Binding a Burkholderia glyoxalase-family protein with a helical minibinder

The target is a glyoxalase/bleomycin resistance protein/dioxygenase from Burkholderia. The site is a stretch of beta strands and the loops beside them, and the binder is a 70-residue miniprotein that meets it with two helices.

Target sequence: MHQMIFVNLPVADLPRAKAFYVGLGYEVVPAYTTGQRACIRISDAIFAMLLERPFFQTFTGKTVVEPATHVQVLPCLSCDSRAEVDSVVAKARAAGGTVPRQPQVYPGMYSHDFADPDGHEWGLICVEQQAATQGPAS

Starting binder sequence: SRERRRLESELRWARRMRAEFQRGLERTLAELAAGEGDPDDKREAARRLRNAMGYLANEIYKLKRQLAQQ

Co-folded model of the target and the binder:
Amino acid sequence: MHQMIFVNLPVADLPRAKAFYVGLGYEVVPAYTTGQRACIRISDAIFAMLLERPFFQTFTGKTVVEPATHVQVLPCLSCDSRAEVDSVVAKARAAGGTVPRQPQVYPGMYSHDFADPDGHEWGLICVEQQAATQGPAS
Amino acid sequence: SRERRRLESELRWARRMRAEFQRGLERTLAELAAGEGDPDDKREAARRLRNAMGYLANEIYKLKRQLAQQ
């Protein structure tokens, strides 16, 4: 059974990227952080590894994406409530990220997203039982 | 038992919501194929529905395991 995921993201400016994820309320993990990479703990099982682009390139012969114009992956984080979704998005905007779209309110689901300063996107979803009890009039 | 009934109720709800999200996804993809509305908005809506279905698929799996332990 796998216990953790580490998502490796190329970044143009490591101090800027670190400050953004710290601004979301996530912790830097010092044991896995150097001058060329930073480990961000999003949860006990979910980590983002921020790597300066030249360092990221040393691990692959493939083209490293430019996230402002190309997509690597579209990860999505689950949230326990609409309030948590909105809180993360608000922190992302305040920390220098962008919020390119409006939230989606759908019966039984509340979804939003943000992009970090490099352009990497993160989705946020909340699946709600109370929305399932609301009739067609809501 | 009360616990079994609770788990069964949650499982019915999760399956119903997954089916509703599947129908929403099908409508969104049909609209995209028909050129209705902004295609980027439709792609985003579809992605969000797929994410929600993935979340529910995992919840259904966990609920089935818990019921098997009853």
């Amino acid at each position: 059974m796998h216990q953790m995921i580490f998502v490796n993201l190329p970044v143009a400016d490591l101090p800027r990227a670190k400050a953004f994820y710290v601004g979301l309320g996530y912790e830097v993990v010092p044991a896995y952080t150097t001058g060329q990479r930073a480990c961000i703990r999003i949860s006990d099982a979910i980590f983002a590894m921020l790597l300066e682009r030249p360092f990221f390139q040393t691990f692959t012969g493939k083209t490293v994406v430019e996230p402002a114009t190309h997509v690597q992956v579209l990860p999505c984080l689950s949230c326990d409530s609409r309030a948590e979704v909105d809180s993360v998005v608000a922190k992302a905007r305040a920390a220098g990220g962008t919020v390119p779209r409006q939230p989606q309110v759908y019966p039984g689901m509340y979804s939003h997203d943000f992009a970090d300063p490099d352009g990497h996107e993160w989705g946020l979803i909340c699946v709600e039982q109370q929305a399932a009890t609301q009739g067609p009039a809501s | 038992s009360r616990e079994r009934r609770r788990l069964e109720s949650e499982l019915r709800w999760a399956r119903r919501m997954r089916a509703e999200f599947q129908r929403g996804l099908e409508r969104t993809l049909a609209e995209l194929a028909a050129g209705e509305g902004d295609p980027d908005d439709k792609r985003e809506a579809a992605r969000r529905l797929r994410n929600a279905m993935g979340y529910l698929a995992n919840e259904i799996y966990k609920l089935k395991r818990q019921l098997a332990q009853q």

The target's strands offer a largely nonpolar patch made of Cys76, Tyr106, Met109, Ile125 and Val127, alongside polar and charged residues such as Arg101, Gln102, Gln104, Asp113 and Gln129. All structures and binding outcomes here are computed rather than measured. Each mutant is made from, and compared with, the best design so far, called the reference, which at first is the starting binder.

What does R27M/A52L do to target engagement? Engagement is predicted to be far weaker. In the reference, binder Arg27 hydrogen-bonds to target Tyr106, and binder Ala52 rests on target Met109. The mutant cannot be placed reliably on the target. Leucine may crowd the interface, and methionine cannot replace arginine's hydrogen bond, but the two effects are not separated here.

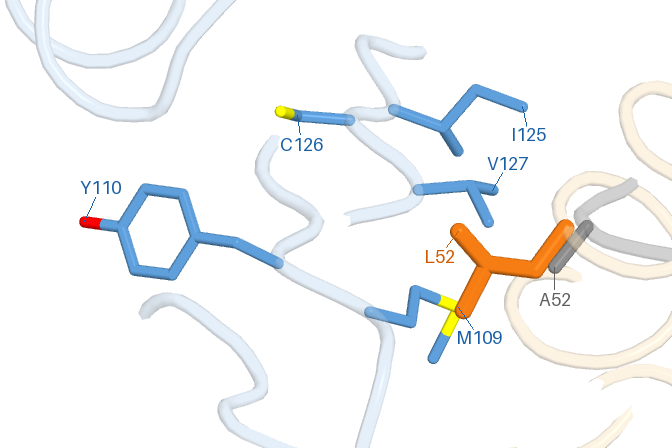
A52L overlaid on the reference pose near target Met109, Ile125 and Val127, with the old side chain gray, the new one orange and target residues blue. These views use one predicted model apiece and draw its polar contacts as dashes; the discussion ignores those that don't recur across predictions.

Would E44A disrupt binding to the target? No, it enhances predicted binding. Binder Glu44, on the second helix, forms a salt bridge with target Arg101 but also lies near the negative target Asp113. Alanine still touches Arg101, and binder Glu20 gains a backbone hydrogen bond with target Tyr106. Relief from repulsion may outweigh the lost salt bridge. This mutant becomes the reference.

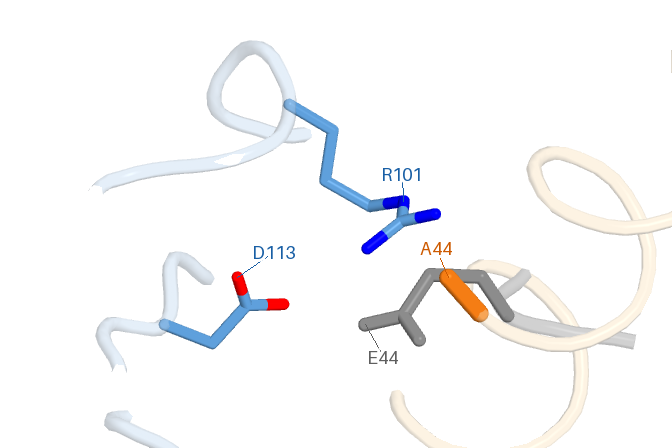
E44A beside target Arg101 and Asp113.

Is the A52P mutant a stronger binder? No, it is predicted to be far weaker. Binder Ala52 meets target Met109 from within the second helix, and with proline there no convincing complex emerges. Proline lacks the backbone hydrogen needed for helical hydrogen bonding, so it probably distorts a helix that carries much of the interface.

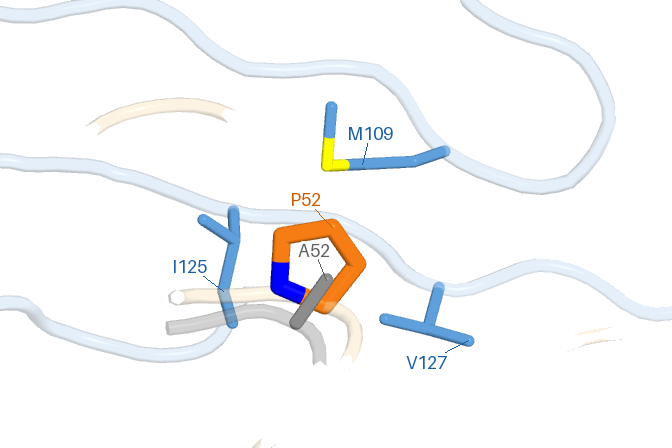
A52P overlaid on the reference pose near target Met109, Ile125 and Val127.

Does D41E represent an improvement in binding? Yes, a computed improvement. Binder Asp41 only grazes target Arg101. Glutamate, one carbon longer, lies against target Arg101 and Gln102 and hydrogen-bonds to the Gln102 backbone, while binder Asp40 gains a salt bridge with Arg101. Since the charge is unchanged, extra reach is the likely benefit. The edit is carried forward.

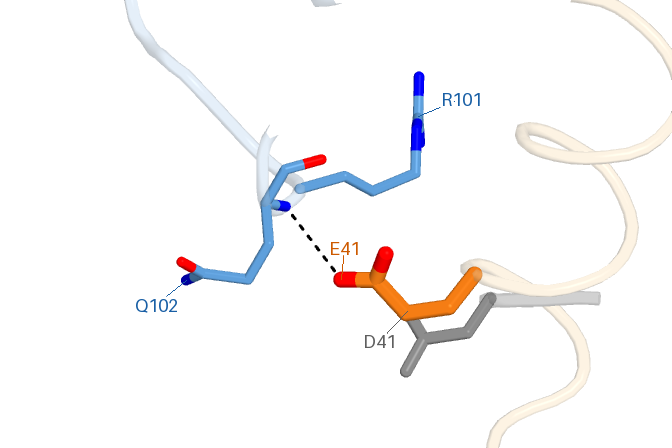
D41E beside target Arg101 and Gln102.

Does R48A leave binding intact? Yes, and it is predicted to improve it. Binder Arg48 forms a salt bridge with target Asp113, hydrogen-bonds to the backbone of target Gln102 and touches target Gln104, Met109, Ser111 and His112. However, it also sits near the positive target Arg101. Alanine keeps only the Gln104 and Met109 contacts, which suggests that accommodating a bulky charge here costs more than its interactions repay. The edit joins the reference.

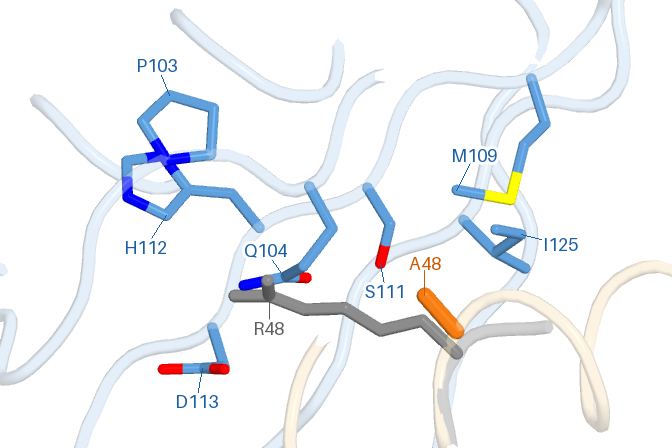
R48A among target Gln104, Met109, Ser111, His112 and Asp113.

What is the consequence of R47L/L49E for target engagement? Modelled engagement is much weaker. At binder position 47, leucine keeps arginine's contact with target Leu74 and removes a positive charge near target Arg101. Binder Leu49 lies against target Tyr106 and Met109, whereas glutamate touches and hydrogen-bonds to Tyr106 but loses Met109. Placing a charge in nonpolar surroundings is a plausible cause, although neither edit is tested alone.

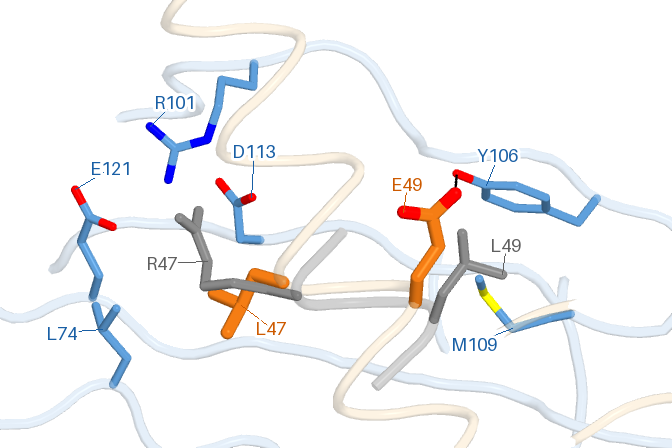
R47L/L49E with target Leu74, Arg101, Tyr106 and Met109.

Would E20I/L49V disrupt binding? Yes, predicted binding is severely disrupted. In the reference, binder Glu20 has a backbone hydrogen bond with target Tyr106, and binder Leu49 contacts target Tyr106 and Met109. The mutant has no dependable bound arrangement to compare. Both new side chains branch close to the backbone, which can be awkward in a helix, and valine may be too short to fill leucine's place.

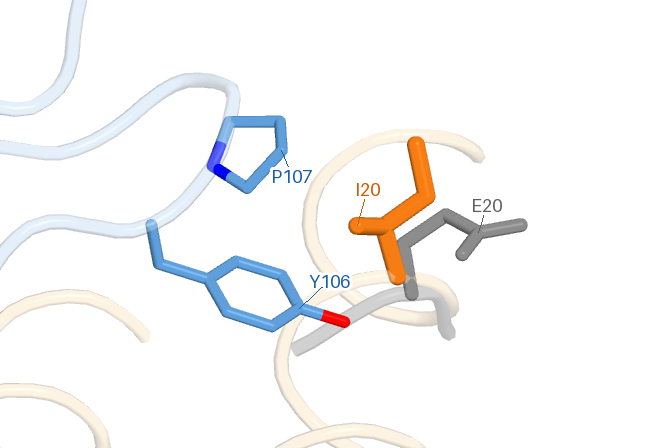
E20I overlaid on the reference pose near target Tyr106 and Pro107.

Is the A45M/E59K mutant a stronger binder? Yes, it is predicted to be stronger. Binder Ala45 hardly reaches target Gln104, while the longer methionine settles against it. Binder Glu59 has no stable partner on the target, while lysine donates a hydrogen bond to target Gln129. Binder Tyr55 also gains a hydrogen bond to Gln129, and binder Glu20 and Gly24 gain hydrogen bonds with target Tyr106. Either edit or both may be responsible, and both are kept.

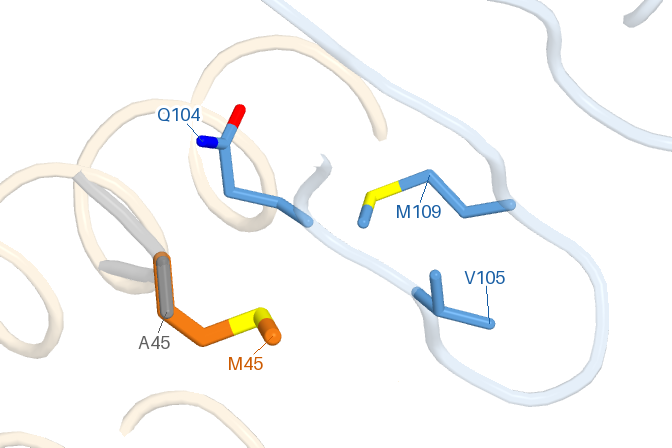
A45M beside target Gln104, Val105 and Met109.

Does E41D/M45F represent an improvement in binding? No, a predicted regression. Phenylalanine at binder position 45 extends methionine's contact with target Gln104 to Val105 and Tyr106. Shortening binder Glu41, however, loosens its contact with target Arg101 and Gln102 and removes the hydrogen bond to the Gln102 backbone. Given the earlier D41E result, that loss probably contributes, and the effect of phenylalanine alone stays unknown.

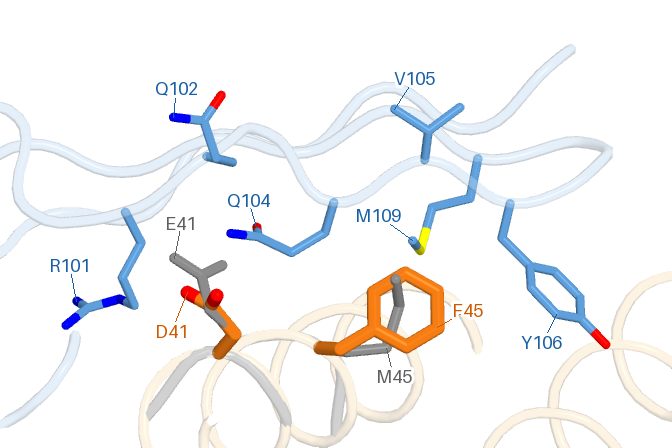
E41D/M45F with target Arg101, Gln102, Gln104, Val105 and Tyr106.

Does E10L/N51R leave binding intact? No, it impairs computed binding. Binder position 10 is peripheral, brushing target Gln130 as glutamate and Gln129 as leucine. Arginine at binder position 51 keeps asparagine's contact with target Cys76 and adds a hydrogen bond to the backbone of target Leu74. Elsewhere some packing is gained and some lost, and binder Ser9 loses its hydrogen bond to Gln130. These mixed changes give no clear cause.

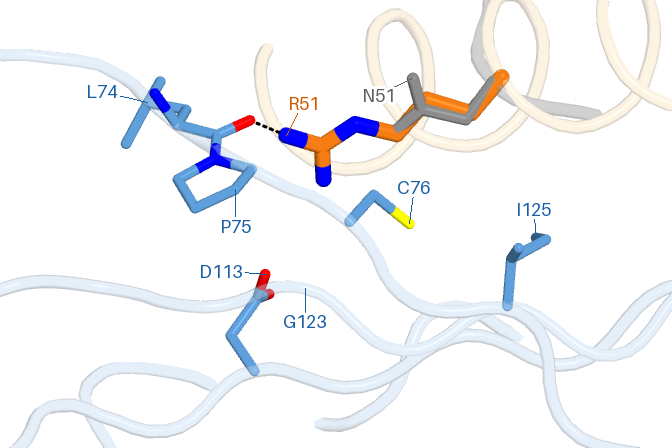
N51R near target Leu74, Cys76, Asp113 and Ile125.

How does F21P affect target engagement? Engagement is expected to be far weaker. Binder Phe21, on the first helix, spreads its ring across target Tyr106, Gly108, Met109 and Val127. Proline scarcely meets Tyr106, and hydrogen bonds from binder Ser9, Glu20 and Tyr55 disappear as well. The edit probably both removes a nonpolar anchor and disturbs the helix that holds it.

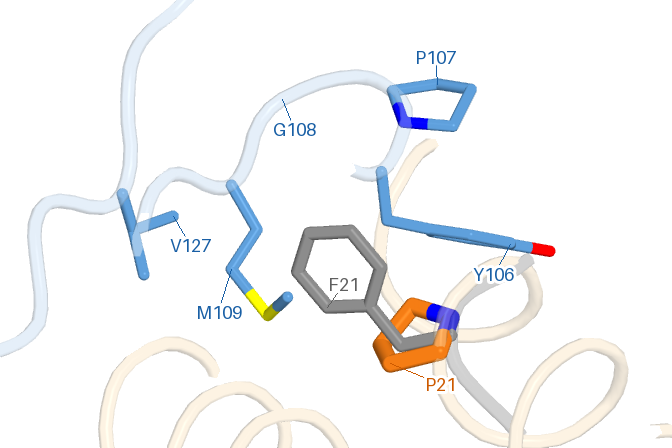
F21P with target Tyr106, Gly108, Met109 and Val127.

Would E10R disrupt binding? No, predicted binding looks undisturbed. Glutamate and arginine at binder position 10 both merely skim target Gln130, so reversing the charge seems to matter little at this edge. The hydrogen bond from binder Ser9 to Gln130 is lost without evident cost. With nothing gained, the reference keeps glutamate.

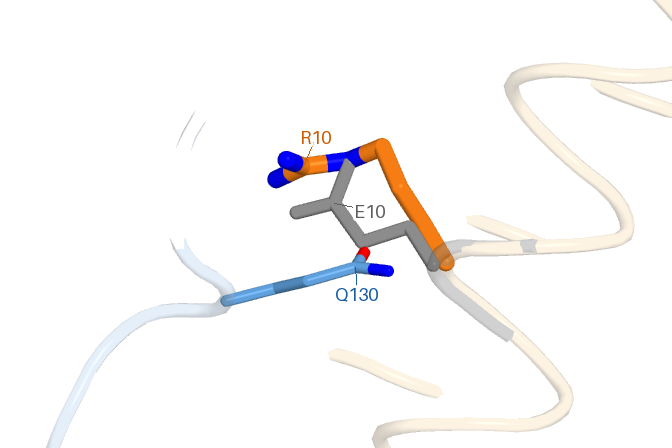
E10R beside target Gln130.

Is the A52E mutant a stronger binder? No, it is computed to be a much weaker one. Binder Ala52 fits against target Met109, but the glutamate mutant finds no trustworthy placement. A larger, charged side chain would probably have to shed water to enter this nonpolar patch, with little in return.

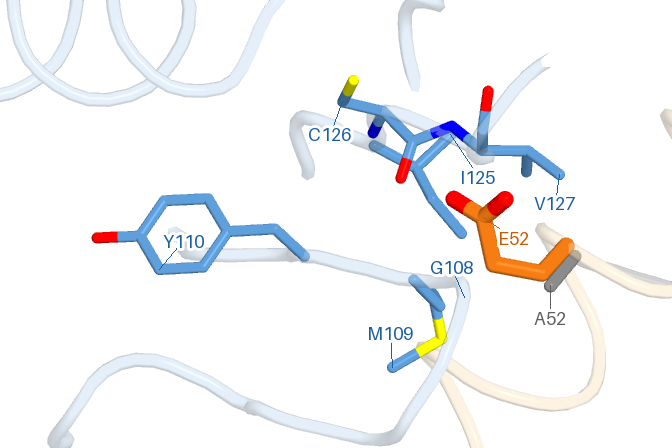
A52E overlaid on the reference pose near target Met109, Ile125 and Val127.

Does L49W/A52L improve binding to the target? No, modelled binding regresses. Tryptophan at binder position 49 retains leucine's contacts with target Tyr106 and Met109, and leucine at binder position 52 adds target Ile125 to alanine's Met109 contact. Meanwhile, binder Ser9 and Trp13 lose touch with target Gln130, and binder Glu20 loses its backbone hydrogen bond with Tyr106. Leucine can thus be accommodated at position 52 in this setting, but the combined bulk may shift the first helix.

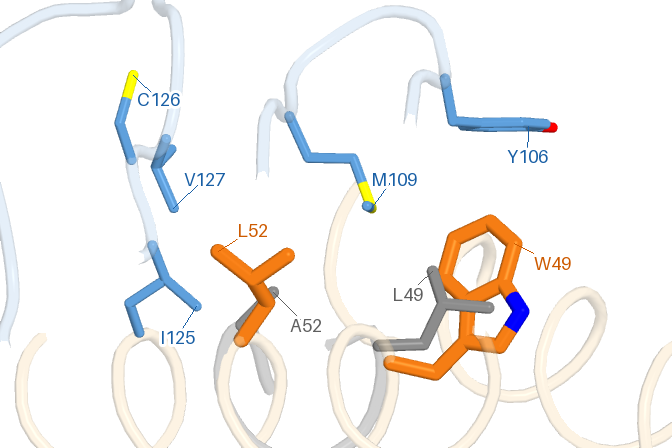
L49W/A52L against target Tyr106, Met109, Ile125 and Val127.

Does R27Q leave binding intact? Yes, predicted binding is essentially untouched. Binder Arg27 hydrogen-bonds to target Tyr106, whereas glutamine makes no lasting target contact. That bond appears dispensable here, perhaps because binder Glu20 and Gly24 also engage Tyr106. This casts suspicion on A52L in the R27M/A52L mutant, though both the background and the replacement at position 27 differ. The reference is unchanged.

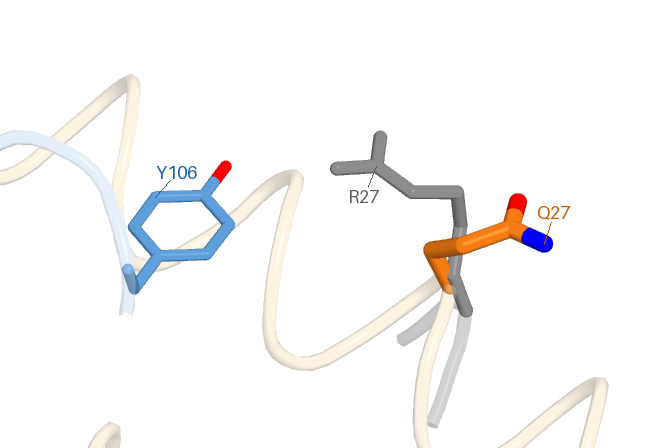
R27Q beside target Tyr106.

What does N51I mean for target engagement? Little or no change is predicted. Binder Asn51 touches target Cys76, and isoleucine reaches target Ile125 as well. Nearby, binder Tyr55 trades packing against target Ser78 for packing against target Gln129. The added nonpolar contact brings no clear net benefit, and the edit is not kept.

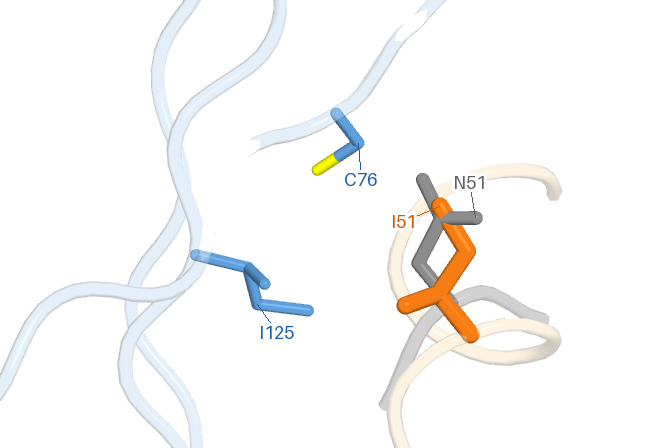
N51I beside target Cys76 and Ile125.

Would L49R disrupt binding? Yes, binding is predicted to weaken. Arginine at binder position 49 keeps leucine's contact with target Tyr106 but loses target Met109, as glutamate does. Binder Ser9, Trp13 and Glu20 also lose contacts along the first helix. The likely lesson is that this position suits a nonpolar side chain better than a charge of either sign.

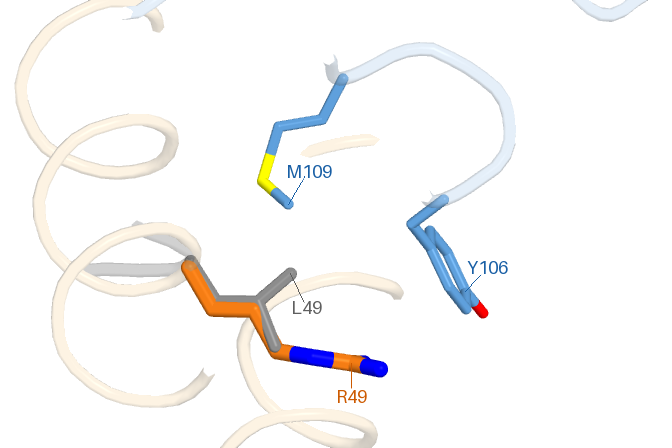
L49R beside target Tyr106 and Met109.

The best design overall is the reference carrying D41E/E44A/A45M/R48A/E59K. It is predicted to bind far better than the starting binder, and its interface is modelled with confidence.

Final binder sequence: SRERRRLESELRWARRMRAEFQRGLERTLAELAAGEGDPDEKRAMARALRNAMGYLANKIYKLKRQLAQQ

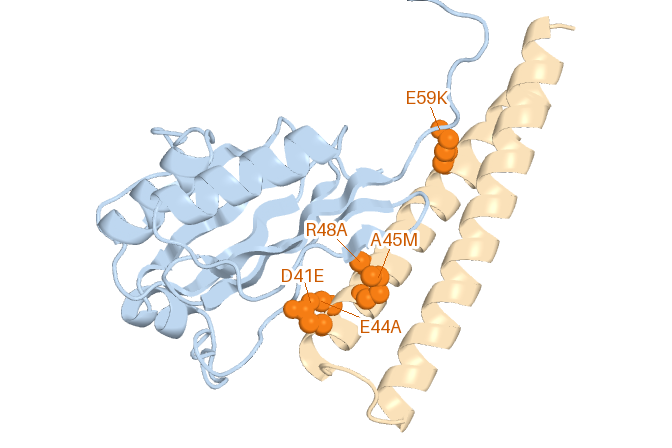
The whole final complex, with the target pale blue, the binder pale orange and the side chains that differ from the start as orange spheres.

For this target, the predictions favor a closely fitted nonpolar center over target Tyr106, Met109 and Val127. On the binder, that means an aromatic Phe21, a medium-sized Leu49 and a small Ala52. Binder Trp13, Tyr55 and Leu56 extend the contact surface, although no mutant tests them.

Around that center, the predictions favor alanine over the original charged residues at binder positions 44 and 48, where target Arg101 and Asp113 can each repel a side chain that the other attracts. They also favor the reach of binder Glu41 toward target Gln102 and, as a pair, binder Met45 against target Gln104 and binder Lys59 bonded to target Gln129. Binder positions 10, 27 and 51 tolerate arginine, glutamine and isoleucine respectively, without gain. The predictions argue against proline at binder positions 21 and 52, against charge at 49 or 52, and against enlarging those last two together.